Engineer: The target is a DUF3077 domain-containing protein from Pseudomonas.

Target sequence: MTMKLVPDPPASTTRPDSGPTLISFEDQLNSAWDVLSCAYATAYECGDSLHGQQRNLAMAAVHLVAQAQAMLEQMIEHLPKGVGVGEGG

Starting binder: SKAELEALAKGYIDRAREIAKGDPRKEEAVEEFAKQMDDTINGPYAKAFFDLKSDPEEQKFYGAILYVVFSALLEAGIAYLLLQ

Analyst: The structures and binding effects, however plausible, are computed rather than measured.

Engineer: What do the binder mutations Phe49Leu, in helix 3, and Gln84Leu, at the C-terminus, do together?

Analyst: They are predicted to be strongly deleterious. Phe49 lies against the target's Leu57, Ala60, Ala61 and Leu64, while Gln84 has no consistent partner. The mutant cannot be placed reliably on the target, and this pairing cannot separate the two effects.

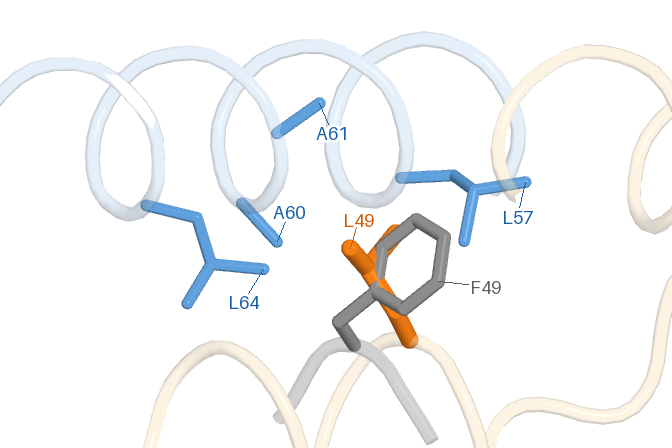
Phe49Leu, with the old side chain gray, the new one orange, and target Leu57, Ala60, Ala61 and Leu64 blue. These views use one predicted model apiece and draw its polar contacts as dashes; the text counts only contacts that most of the models share.

Engineer: What about Phe33Ile, in helix 2?

Analyst: That is a large predicted loss. Phe33 rests on target Met71 and Met75, and no dependable binding mode emerges with isoleucine. Methionines pack well against aromatic faces, which a shorter, branched side chain may not replace.

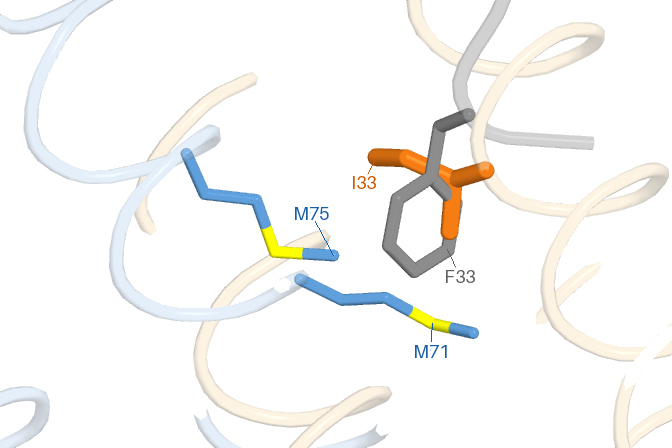
Phe33Ile beside target Met71 and Met75.

Engineer: And Leu52Asn, in the loop before helix 4?

Analyst: It is far inferior to the parent sequence by the score. Leu52 touches target Asn56 and Leu57. Asparagine is similar in size but polar; with the mutant's placement uncertain, the contacts do not explain the result.

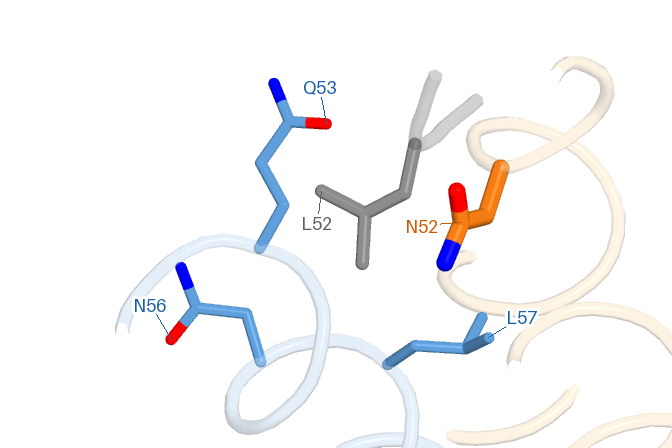
Leu52Asn overlaid on the parent structure, with target Gln53, Asn56 and Leu57.

Engineer: How does Lys53Thr, in the same loop, fare?

Analyst: It is computed to be highly unfavorable. Lys53 only grazes target Gln53, and the mutant has no reliable bound model. So slight a contact does not account for the loss.

This follows the same comparison with the starting binder.

Engineer: Before that mutant in the series comes Phe49Leu alone. What does it do?

Analyst: It is expected to be a much weaker binder, even without Gln84Leu. The ring's packing on target Leu57, Ala60, Ala61 and Leu64 gives way to an unresolved complex. Leucine may be too small to cover the shallow surface over those alanines.

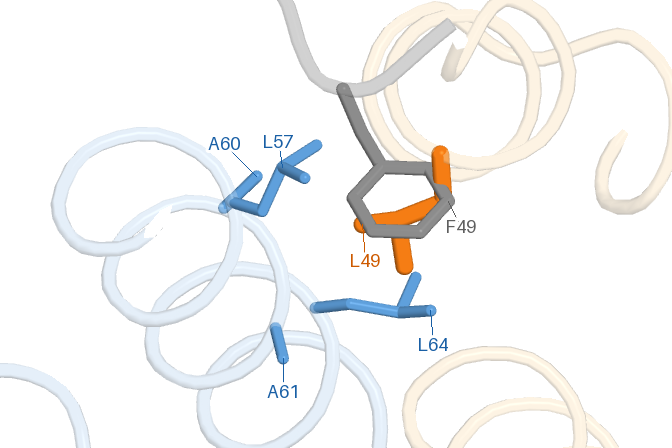
Phe49Leu with target Leu57, Ala60, Ala61 and Leu64.

Engineer: What does Lys53Thr change chemically?

Analyst: It removes a positive charge and adds branching near the backbone. That might disturb the binder's loop, though this is conjecture. The starting binder remains the parent sequence.

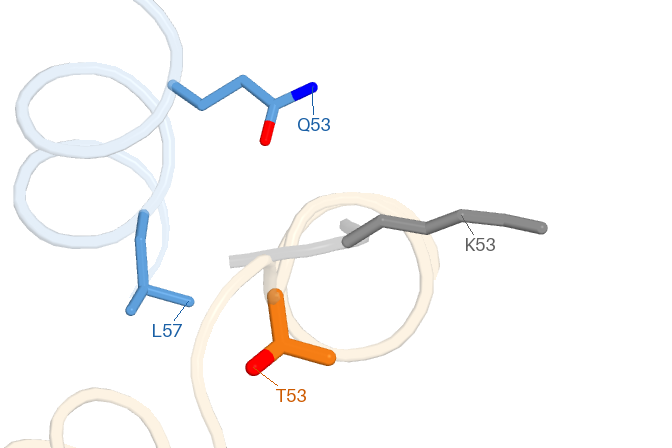
Lys53Thr overlaid on the parent structure, with target Gln53 and Leu57.

Engineer: What does Ala79Gln do, late in helix 4?

Analyst: It is predicted to be beneficial and joins the parent sequence. Alanine reaches only target Phe25, whereas glutamine also meets Gln28. Its longer, polar-tipped side chain seems to suit a site where aromatic and polar residues sit together.

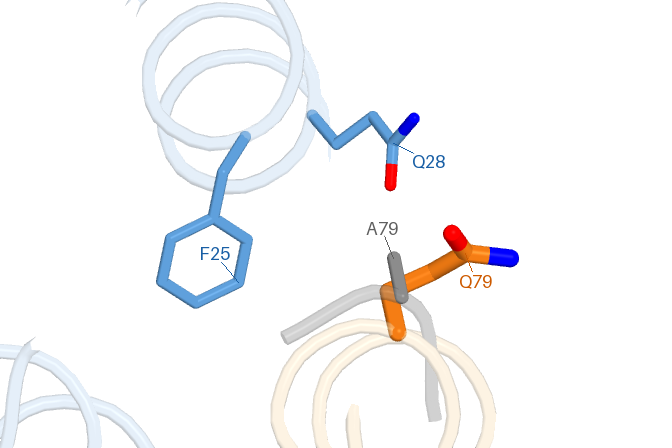
Ala79Gln beside target Phe25 and Gln28.

Engineer: And Leu66Gly, in the same helix?

Analyst: The predicted loss is large. Leu66 covers target Ala61 and Leu64, and the glycine mutant finds no convincing fit. Glycine removes the side chain and tends to destabilize helices, so either effect could contribute.

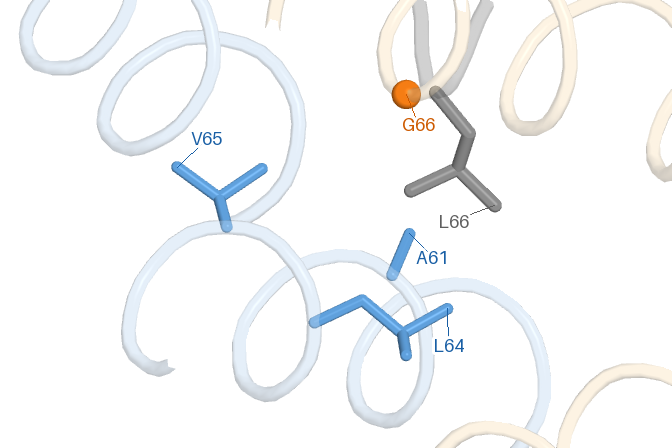
Leu66Gly with target Ala61, Leu64 and Val65.

Engineer: What about Tyr45Gln in helix 3 with Val69Tyr in helix 4?

Analyst: Together they are computed to be very unfavorable. Tyr45 contacts target His63 and Leu64, and Val69 contacts target Leu36 and Val65; the mutant's arrangement is uncertain. Losing a ring at 45 or crowding the interface at 69 could be responsible.

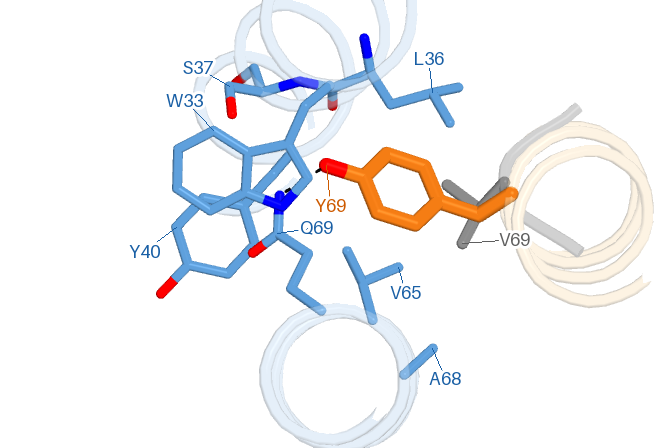
Val69Tyr amid target Trp33, Leu36, Tyr40, Val65 and Ala68.

Engineer: How does Leu73His, in helix 4, compare?

Analyst: By the score, it is far inferior. Leu73 nestles among target Ala68, Met71, Leu72 and Met75, while histidine yields no trustworthy complex. A polar ring is probably costly to bury in this hydrophobic patch.

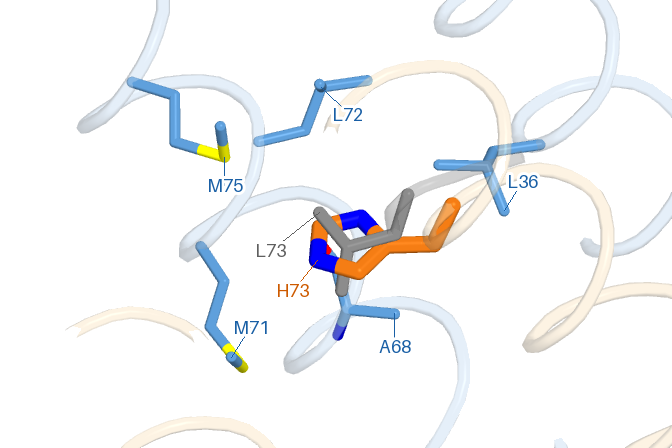
Leu73His with target Leu36, Ala68, Met71, Leu72 and Met75.

Engineer: What does Leu52Asn do now that the parent sequence carries Gln79?

Analyst: Here it is a predicted gain, and it is carried forward. Asn52 gives up target Asn56, keeps Leu57, and hydrogen-bonds to the side chain and backbone of Gln53. Binder Asp55 gains a hydrogen bond to target Gln54 as binder Glu58 loses its own. These polar contacts plausibly help, but do not explain why the outcome reverses with a distant change at position 79.

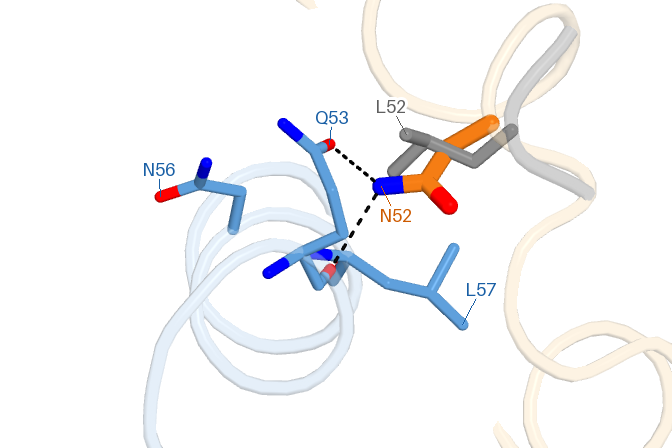
Leu52Asn beside target Gln53, Asn56 and Leu57.

Engineer: And Glu58Leu, early in helix 4?

Analyst: It is predicted to be neutral, so Glu58 stays. Glutamate only brushes target Leu57, while leucine lies against Leu50, Gln54 and Leu57. Binder Phe49 and Tyr62 lose some packing, which may offset the additions.

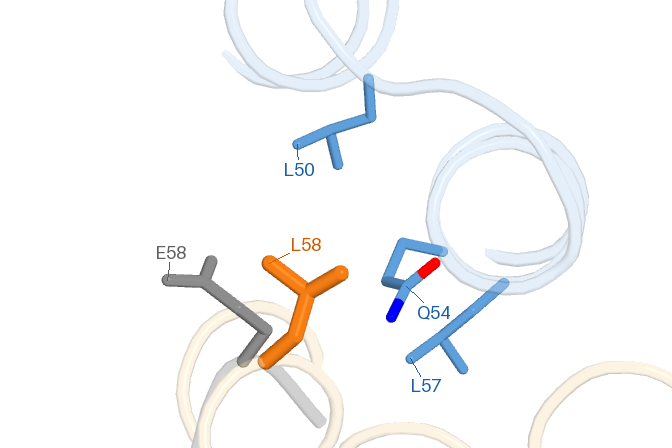
Glu58Leu with target Leu50, Gln54 and Leu57.

Engineer: What about Ser54His, in the loop?

Analyst: The score is essentially unchanged, and serine stays. Serine skims target Gln53 and Gln54, whereas histidine settles against Gln53. Extra contact with a flexible polar side chain may be worth little.

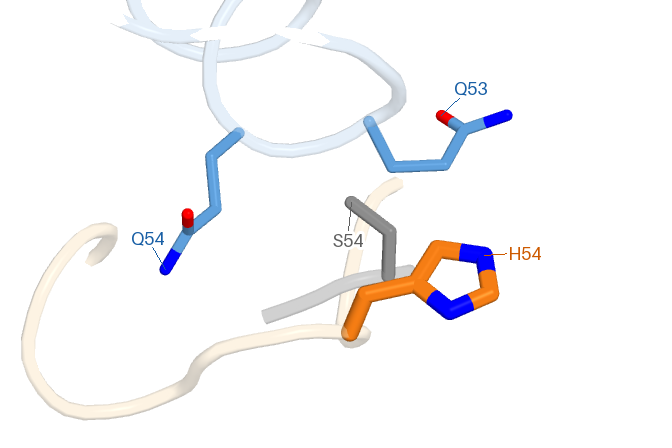
Ser54His beside target Gln53 and Gln54.

Engineer: How does Phe49Trp fare?

Analyst: This mutant is expected to be a weaker binder. Tryptophan meets the same target residues, Leu57, Ala60, Ala61 and Leu64, but binder Tyr62 loses target Cys46 and Leu57. The larger ring may displace its neighbors. With leucine also unfavorable, phenylalanine appears to be the best size tried.

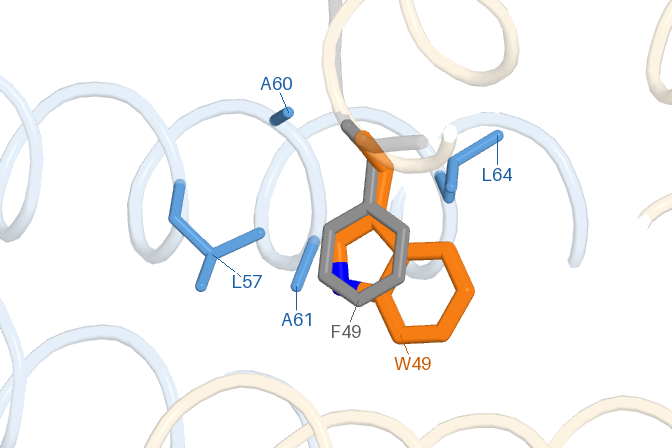
Phe49Trp with target Leu57, Ala60, Ala61 and Leu64.

Engineer: And Phe70Ile, midway along helix 4?

Analyst: It is computed to be neutral and is not kept. Phe70 touches target Leu64 and Ala68, while isoleucine has no persistent contact. The ring may be dispensable because other binder residues also cover that surface.

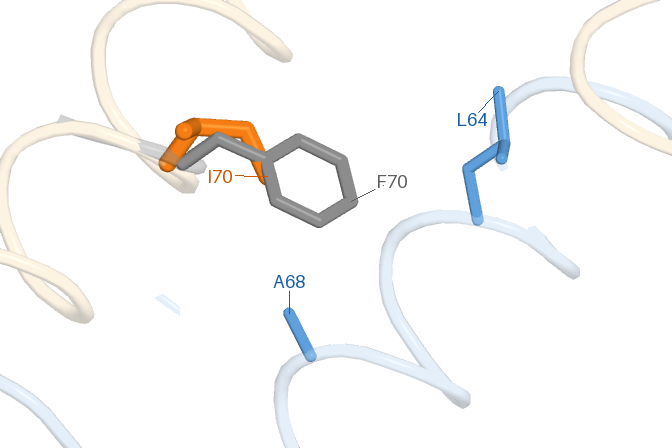
Phe70Ile beside target Leu64 and Ala68.

Engineer: What do Tyr62Leu and Val69Ala, both in helix 4, do together?

Analyst: They are predicted to be beneficial, and both enter the parent sequence. Leu62 retains tyrosine's contacts with target Ala43, Cys46, Leu57, Ala58 and Ala61. Val69 presses on target Leu36, whereas Ala69 only skims Val35, Leu36 and Ala39. Binder Glu58 gains packing on target Cys46, Gln54 and Leu57. Smaller side chains may let the helix seat better, but neither mutation can be credited alone.

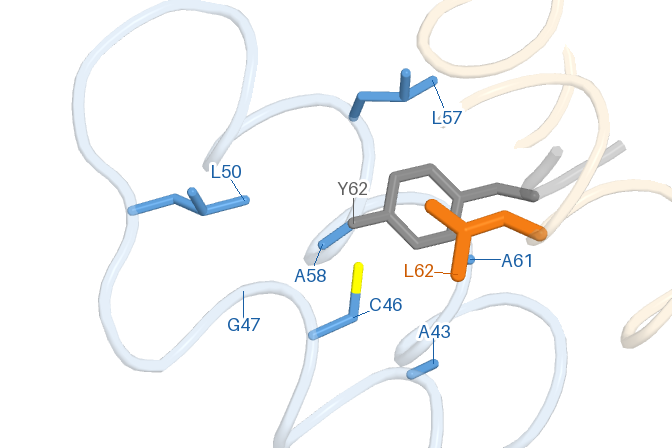
Tyr62Leu amid target Ala43, Cys46, Leu57, Ala58 and Ala61.

Engineer: What about Leu83Ala, at the end of that helix?

Analyst: There is no clear predicted gain or loss, so Leu83 stays. Alanine keeps target Phe25 but loses Leu22, suggesting that this peripheral contact matters little.

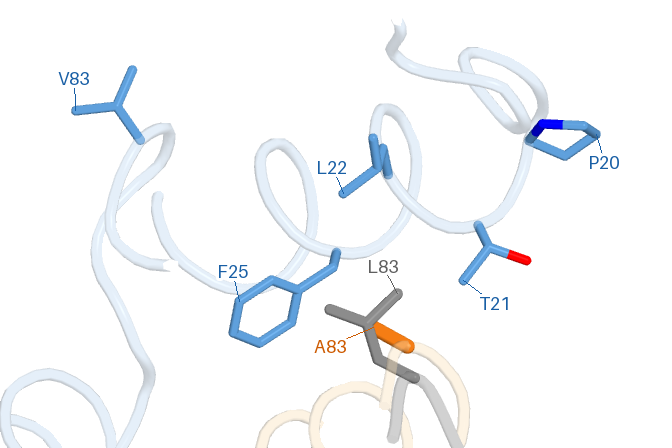
Leu83Ala with target Pro20, Thr21, Leu22 and Phe25.

Engineer: And Phe33Trp in helix 2 with Gln59Tyr in helix 4?

Analyst: The pair is inferior by the score. Trp33 keeps target Met75 but loses Met71, while Tyr59 touches target Leu57 as glutamine does. The lost methionine contact is a possible cause, though the mutations are not separated.

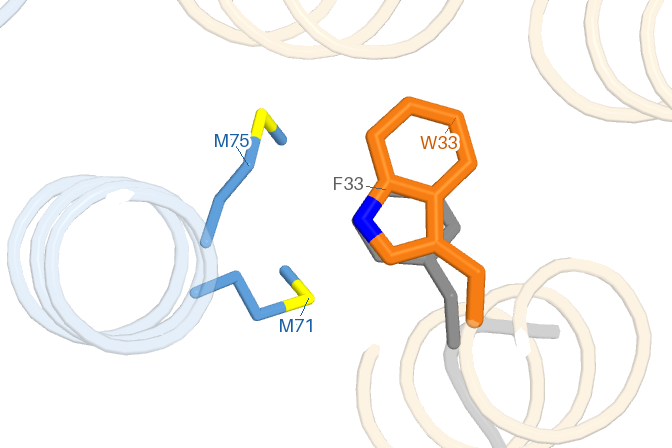
Phe33Trp beside target Met71 and Met75.

Engineer: Which sequence ranks highest overall?

Analyst: The mutant carrying Leu52Asn, Tyr62Leu, Val69Ala and Ala79Gln has a confidently modelled interface and is expected to be a much stronger binder than the start.

Its sequence is: SKAELEALAKGYIDRAREIAKGDPRKEEAVEEFAKQMDDTINGPYAKAFFDNKSDPEEQKFLGAILYVAFSALLEAGIQYLLLQ

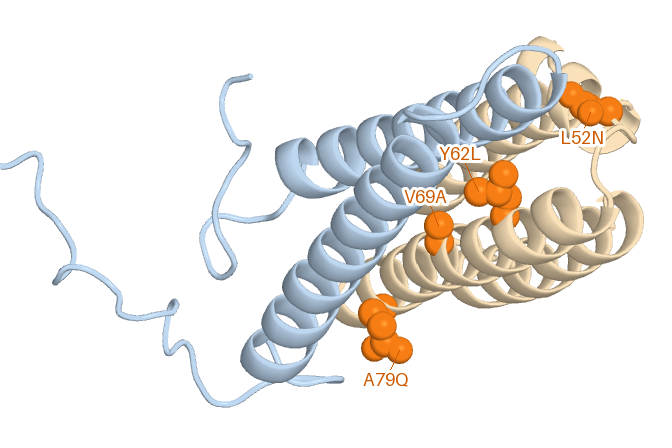
The whole complex, with the target pale blue, the binder pale orange, and side chains that differ from the start as orange spheres.

Engineer: What does this target want from a binder?

Analyst: The predictions favor closely sized hydrophobic side chains along its helices: binder Phe33 against target Met71 and Met75, Phe49 and Leu66 over target Ala61 and Leu64, and Leu73 among target Ala68, Met71 and Leu72. Binder Leu62 and Ala69 are favored as a pair. Toward the edges, they favor binder Gln79 beside target Phe25 and Gln28 and, with Gln79 present, Asn52 hydrogen-bonding to target Gln53.

Binder positions 54, 58, 70 and 83 tolerate the substitutions tried. The predictions argue against resizing Phe49, against isoleucine at 33, threonine at 53, glycine at 66 or histidine at 73, and against pairing Tyr45Gln with Val69Tyr or Phe33Trp with Gln59Tyr.